# Mutating an antibody Fv against a corrinoid methyltransferase

The target was 5-methyltetrahydrofolate:corrinoid/iron-sulfur protein co-methyltransferase from Eubacteriales, possibly just one domain of it.

Target sequence: MEIIGELINTSRKLISEAVKKKDGQYIRNIAKLQQESGATYIDVNCGTFMQNEVETMEWLVDNVLQGCNLPLCIDSPNPLALDAGLGKSKNGRTMINSIK

Starting Fv, with heavy (H:) and light (L:) chains each numbered sequentially and target residues left unprefixed: VH: QVQLTESGPGLVAPSQSLSITCTVSGFSLTYYDVHWVRQPPGKGLEWLVVIDGQGKEQYNSALKSRLSISKDNSKSQVFLKMNSLQTDDTAMYYCARSGSMSYWGQGTTLTVSS VL: DIELTQSPATLSVTPGDSVSLSCRASQSIYGDLHWYQQKSHESPRLLIKYADLRDSGIPSRFSGSGSGTDFTLSINSVETEDFGMYFCQQSGESPYTFGGGTKLEIK

Structure prediction before any mutation:
């Protein structure tokens, strides 16, 4: 059974504040908590940061990969942010959102 | 691969103007910021200017009256201009990508001497 | 402008020692603090980004900590290739200033 951890989404106020403050420990803790709660992969979404979306995706993915060992789904309508998230893939730990 | 390369005149006389070019490859200037940083011989790093993906510019306040930055997205080039050069503008000039500067050029030396 | 004060100015150590380098900001920059290494005749190399994230390919003996105004770069068991200059830089508020540097040298 696949259980998606969807808490790492910049539409959430606490996530967007952590991104603004570069609070990596908070992001790593959320990733760890989702894994410990039974998630089988983590969704990472930063589509609300249009101007800095690529940098934000790279920063988020780096922190999530450090905070847990689950596979990640990179979720963005911006193809450059998708490439940035997929570029952090190590041995296939990242995949894209499957929809156009 | 991400690469940045600076090119400039090497030697310039005092009171003249500097024009140096950063040529980039492996990324789009419409999505990443490019910074200029200089380092006088034997001294520390001094941040000069940035141009962001949308073309917005921010300058070192002490040098703003003499600096300008521009870019040509289609040619993957960023241009630094500095007027009224003095001997203490002698330095290595670097371009670098993004706010946490993971990618740096090799630098180009500017010597300001008569 | 945000001023970054690095201390000490020079740190003399023997390979195998563990060290800490300090960077203090004149106002809060949250976690927007980056650490660079520069060896003679080379471009700066990013070590730590956003206070505590190692850049790709950086050895695990390098680590960063801190937030707000006080930041630390730690090197556990200094190796001979680690000698050189270390700079902090902030990206919280333009102009994106550098610290004055700490020289790490062999004792």

All structures and effects on binding described here were computed, not measured.

## H:Tyr31Phe and L:Leu53Ile

The interface after H:Tyr31Phe and L:Leu53Ile was predicted to be far less stable. In the starting design, which served as the template, H:Tyr31 in CDR-H1 lay against the target's Leu80, and L:Leu53 in CDR-L2 against Asn63. One mutation removed a hydroxyl, and the other moved a branch closer to the backbone. The variant could not be placed reliably on the target, and neither mutation could be blamed individually.

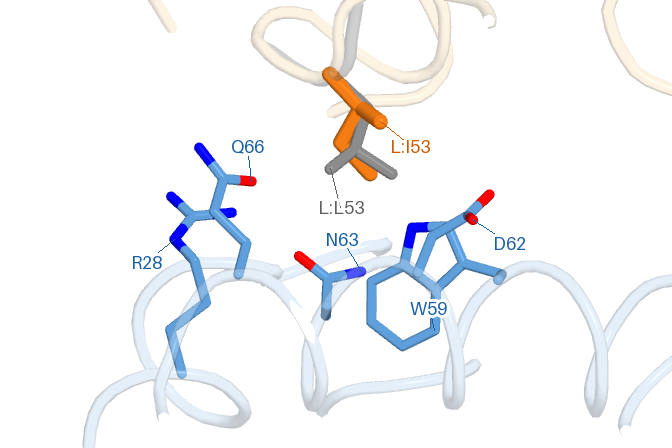
L:Leu53Ile, overlaid on the template's pose, near Trp59, Asp62 and Asn63, with the old side chain gray, the new one orange and target residues blue. Dashes in these pictures mark polar contacts in a single prediction; some don't hold up in repeat predictions, and the text doesn't count them.

## L:Asp52Val

Our calculations indicated that L:Asp52Val strongly disfavored complex formation. L:Asp52, in CDR-L2, had formed a salt bridge with Arg28 on a target helix. Valine cannot pair with a positive charge, and no dependable binding mode emerged, suggesting that this bridge helped anchor the light chain.

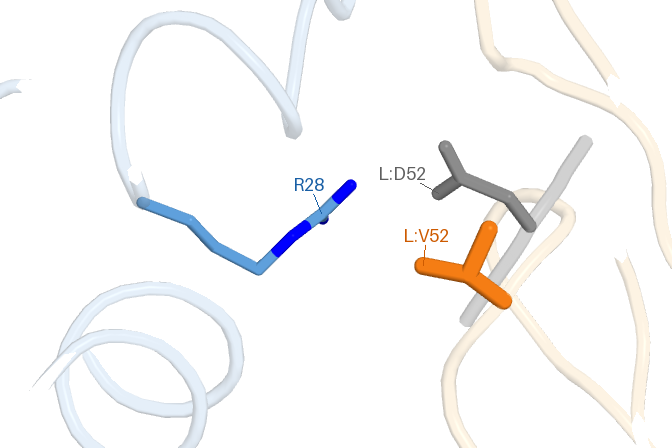
L:Asp52Val beside the target's Arg28.

## H:Asp33Asn

Under H:Asp33Asn, the predicted affinity moved upward. Neither side chain at this CDR-H1 position touched the target consistently, so direct contacts did not explain the gain. The target's acidic Glu55 lay nearby, however, and swapping a carboxylate for a neutral amide may have eased repulsion. This variant became the template.

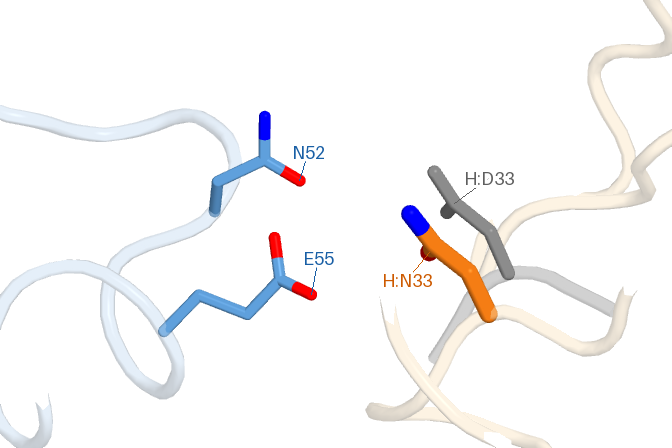
H:Asp33Asn with the target's Asn52 and Glu55.

## L:Leu53Phe

L:Leu53Phe probably left the binder holding the target much less tightly in the model. Leucine had rested on Asn63 alone, whereas phenylalanine also reached Asp62 and Gln66, and the Fv shifted on the target. The larger ring may have fitted against this polar stretch of helix only by disturbing the rest of the interface. The template kept leucine.

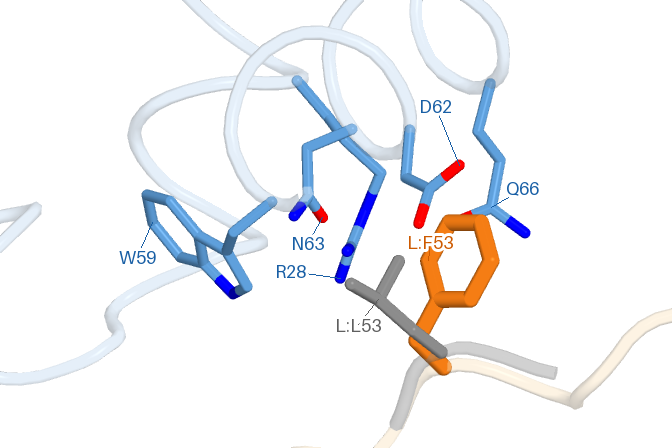
L:Leu53Phe with the target's Asp62, Asn63 and Gln66.

## H:Gly99Trp

With H:Gly99Trp, the modelled interface was less stable. H:Gly99, in CDR-H3, had hydrogen-bonded to Glu55 through its backbone. Tryptophan bonded to Glu55 through its side chain instead, and H:Asn33 gained a bond to the same glutamate. These apparently did not make up for losing the backbone bond or accommodating a bulky indole, and the mutation was dropped.

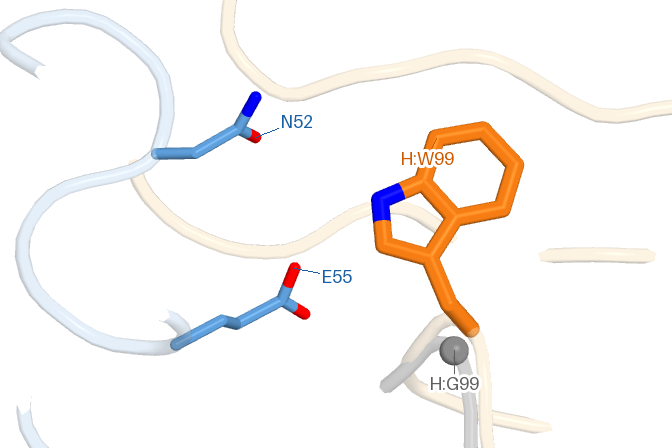
H:Gly99Trp near the target's Asn52 and Glu55.

## L:Gly31Asn

The calculations indicated that L:Gly31Asn weighed heavily against complex formation. L:Gly31, in CDR-L1, had made a backbone-to-backbone hydrogen bond with Lys21, and the variant had no reliable docked arrangement. Such bonds need the two main chains to approach closely, so an added side chain may have obstructed the approach or altered the loop's shape.

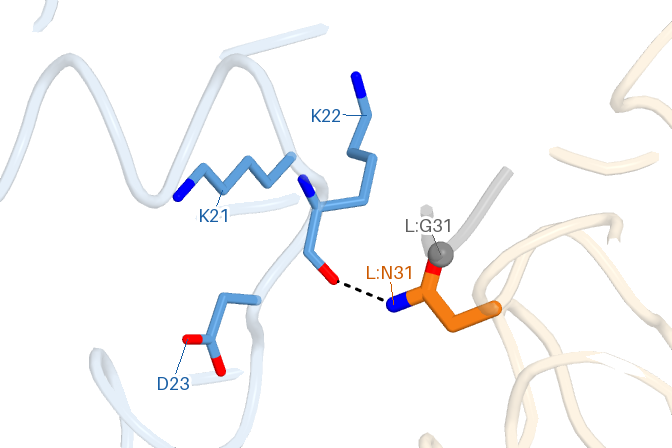
L:Gly31Asn beside the target's Lys21, Lys22 and Asp23.

## L:Tyr50Ser

Predicted affinity fell sharply under L:Tyr50Ser. The ring of L:Tyr50, in CDR-L2, had lain against Lys22 and Trp59, whose hydrocarbon chain and indole both suit an aromatic partner. Serine retained a hydroxyl but offered almost none of that surface, which may be why the variant found no convincing position on the target.

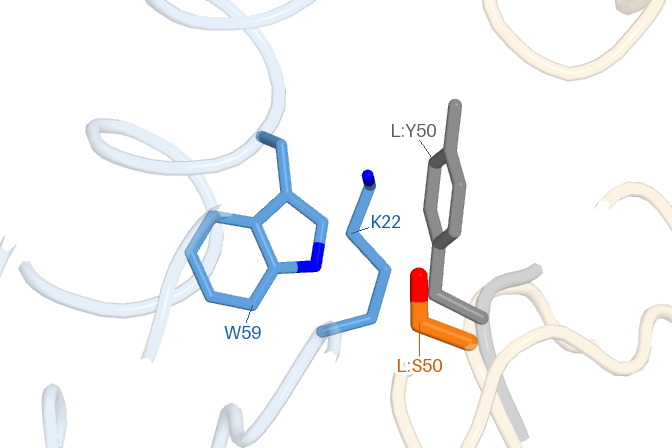
L:Tyr50Ser, overlaid on the template's pose, with the target's Lys22 and Trp59.

## H:Gly53Tyr and H:Gly99Ser

Together, H:Gly53Tyr and H:Gly99Ser were expected to leave the binder gripping the target more tightly. In CDR-H2, where glycine had made no lasting contact, H:Tyr53 grazed Met50 and Asn52. H:Ser99 kept the backbone hydrogen bond to Glu55 and added a second through its hydroxyl. A small donor suits a nearby carboxylate, although the gain could not be divided between the two mutations. Both entered the template.

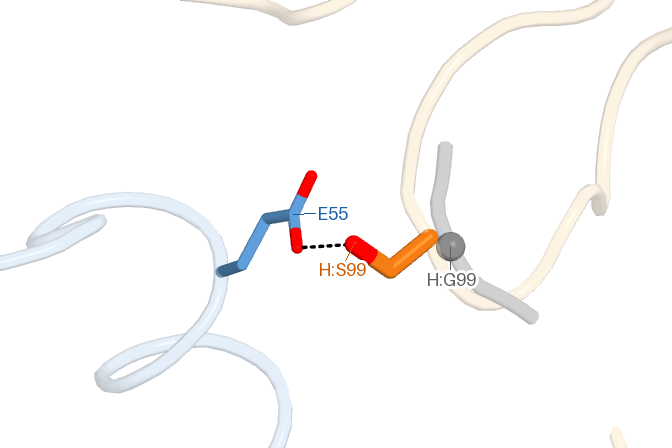
H:Gly99Ser beside the target's Glu55.

## H:Tyr31Ala

The interface after H:Tyr31Ala was computed to be more stable. Alanine rested against Leu80 just as tyrosine had, so the contacts offered no clear explanation. A methyl group may have been enough for this nonpolar spot, with the ring adding bulk that was awkward to accommodate. Alanine was carried into the template.

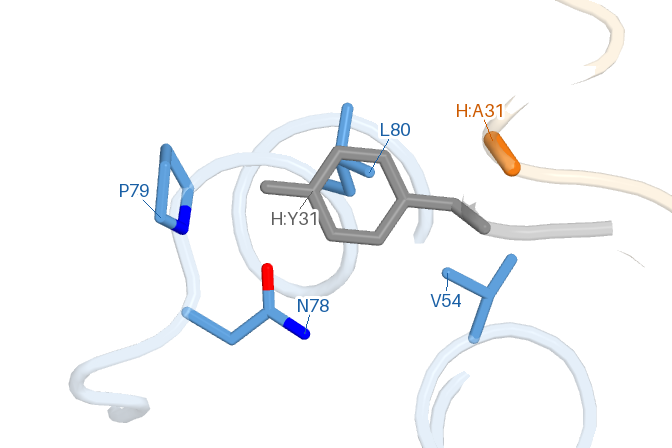
H:Tyr31Ala with the target's Val54, Pro79 and Leu80.

## H:Tyr32Leu and L:Tyr30Ala

By our calculations, H:Tyr32Leu with L:Tyr30Ala greatly disfavored the complex. In the template, H:Tyr32 of CDR-H1 lay against Val54 and Glu58 and hydrogen-bonded to the latter, while leucine kept only the Val54 contact. In CDR-L1, L:Tyr30 had leaned on Lys21, but alanine made no consistent contact.

The backbone bonds from H:Ser99 to Glu55 and from L:Gly31 to Lys21 also disappeared, as did the salt bridge between L:Asp32 and Lys22. A new bridge from H:Arg97 to Glu58, and new packing of H:Ala31 on Val54 and L:Lys49 on Asp62, did not compensate. Either mutation, or both, could have driven the decline, and neither was kept.

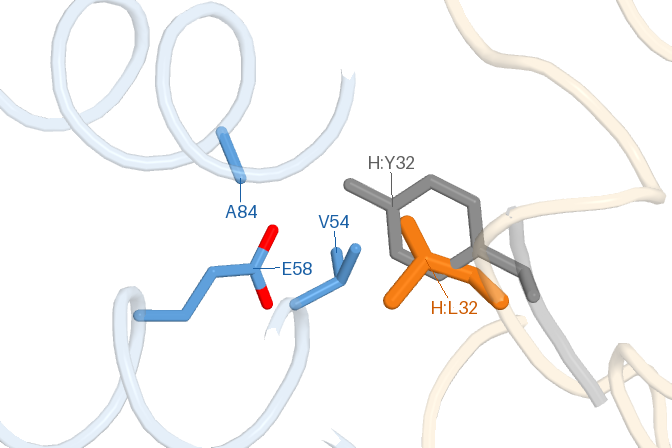
H:Tyr32Leu near the target's Val54, Glu58 and Ala84.

## H:Ser99Arg

Under H:Ser99Arg, the computed affinity dropped steeply. Arginine kept the backbone bond to Glu55 and replaced serine's hydroxyl bond with a salt bridge and packing against that glutamate. On the light chain, however, L:Asp32 lost its bridge to Lys22. As with tryptophan, a large side chain here seemed to gain local contacts at a cost to the overall fit. Serine stayed.

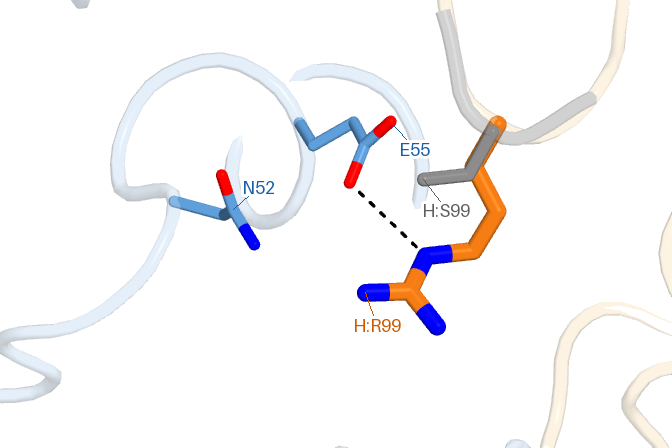
H:Ser99Arg with the target's Asn52 and Glu55.

## H:Arg97Tyr

H:Arg97Tyr was predicted to leave the binder attached less tightly. H:Arg97, at the base of CDR-H3, had only brushed Glu58, and tyrosine made no persistent contact. So light a touch explained little, but arginine may have provided longer-range attraction to this acidic helix or supported the loop's shape. It was retained.

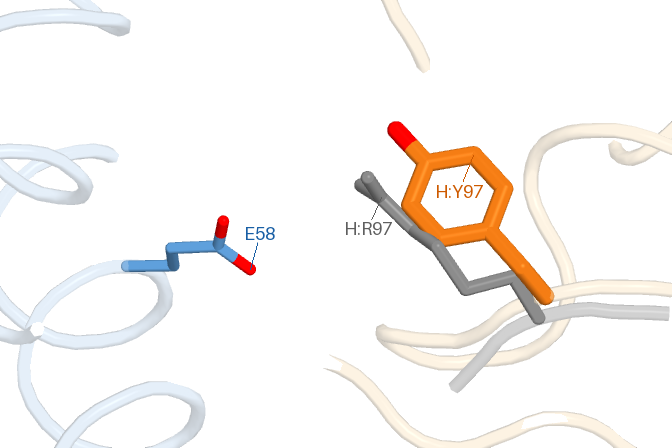
H:Arg97Tyr near the target's Glu58.

## L:Tyr30Ile

After L:Tyr30Ile, the modelled interface was much less stable. Isoleucine still touched Lys21, but neighboring L:Gly31 lost its backbone bond to that residue. New contacts with Gln66, through packing by L:Leu53 and a backbone hydrogen bond from L:Arg54, did not offset this. The same L:Gly31 bond had vanished in the variant containing L:Tyr30Ala, suggesting that the flat tyrosine ring helped hold CDR-L1 in register. The template was unchanged.

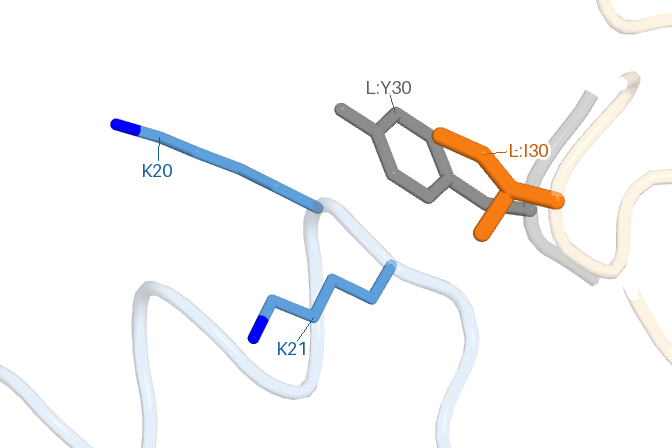
L:Tyr30Ile beside the target's Lys20 and Lys21.

## L:Tyr50Trp

Our calculations indicated that L:Tyr50Trp was roughly neutral toward complex formation. Tryptophan preserved the packing against Lys22 and Trp59 and also reached Glu55. Read alongside the serine variant, this suggested that a broad aromatic face mattered more than which ring supplied it. With no clear gain, the template kept tyrosine.

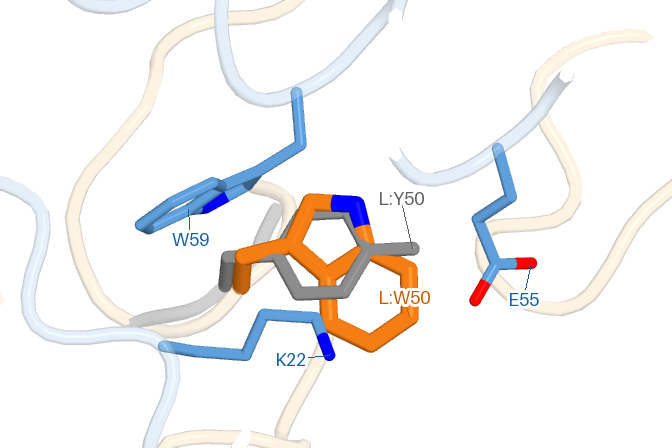
L:Tyr50Trp with the target's Lys22, Glu55 and Trp59.

## H:Tyr32His and H:Ser99Ala

The predicted affinity moved downward under H:Tyr32His and H:Ser99Ala. Histidine merely skimmed Glu58, without tyrosine's hydrogen bond or its packing on Val54. Alanine made only glancing contact with Glu55, losing both of serine's bonds. H:Ala31 also came away from Leu80, and H:Tyr53 from Asn52. The heavy chain appeared to have loosened broadly, though the two mutations' effects could not be separated. Neither was adopted.

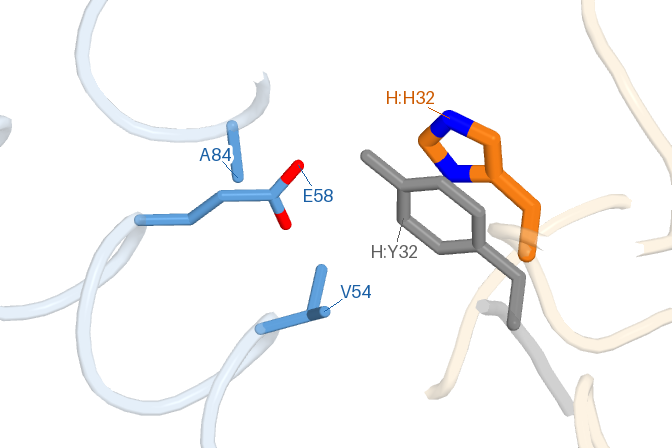
H:Tyr32His near the target's Val54, Glu58 and Ala84.

## L:Lys49Tyr

In the model, L:Lys49Tyr probably left the binder holding on far less tightly. L:Lys49, a framework residue just before CDR-L2, had formed a salt bridge with Asp62 while lying close to the like-charged Lys88. Tyrosine removed that potential repulsion and hydrogen-bonded to Asp62, and H:Ser98 gained a bond to Glu55. The ion pair was apparently worth more than these changes combined, so lysine remained.

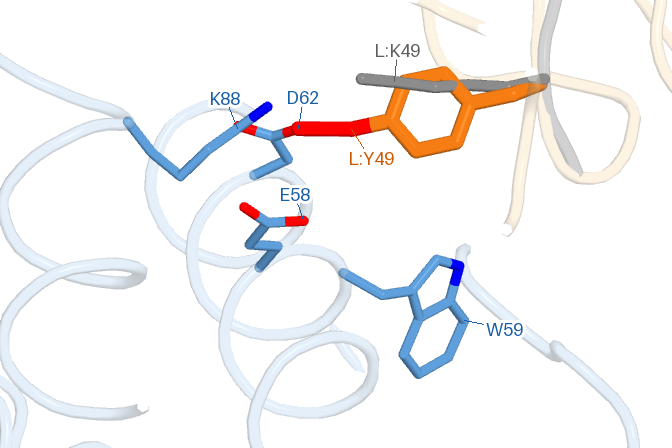
L:Lys49Tyr with the target's Glu58, Asp62 and Lys88.

## The resulting design

The best design was the template established by H:Tyr31Ala, which also carried H:Asp33Asn, H:Gly53Tyr and H:Gly99Ser. It was predicted to bind far better than the starting Fv, with a confidently modelled interface and an unchanged light chain.

Final sequence: VH: QVQLTESGPGLVAPSQSLSITCTVSGFSLTAYNVHWVRQPPGKGLEWLVVIDYQGKEQYNSALKSRLSISKDNSKSQVFLKMNSLQTDDTAMYYCARSSSMSYWGQGTTLTVSS VL: DIELTQSPATLSVTPGDSVSLSCRASQSIYGDLHWYQQKSHESPRLLIKYADLRDSGIPSRFSGSGSGTDFTLSINSVETEDFGMYFCQQSGESPYTFGGGTKLEIK

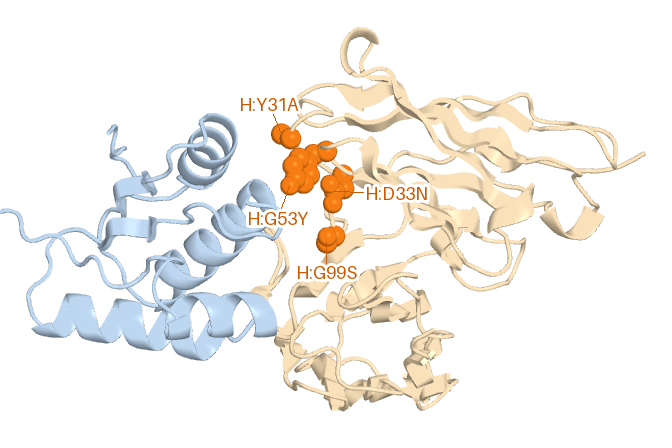
The whole final complex, with the target pale blue, the binder pale orange and the side chains that differ from the start as orange spheres.

## What the predictions favored against this target

On the light chain, the predictions favored complementary charges: L:Asp52 opposite Arg28, L:Lys49 opposite Asp62 and, on indirect evidence, L:Asp32 opposite Lys22. They also favored tyrosine at L:30 against Lys21, glycine at L:31 for the backbone bond, tyrosine or tryptophan at L:50 against Lys22 and Trp59, and leucine at L:53 against Asn63.

On the heavy chain, they favored alanine at H:31 against Leu80, neutral asparagine at H:33 and arginine at H:97 near Glu58. The best design also used a small hydrogen-bond donor at H:99 for Glu55, tyrosine at H:32 across Val54 and Glu58, and tyrosine at H:53 against Asn52, though these choices were tested against alternatives wholly or partly in paired mutations.

The changes to avoid were breaking the salt bridges, removing the rings at L:30 or L:50, and adding bulk at L:31, L:53 or H:99. Extra contacts repeatedly came with weaker predicted binding when they displaced existing bonds or shifted the Fv on the target.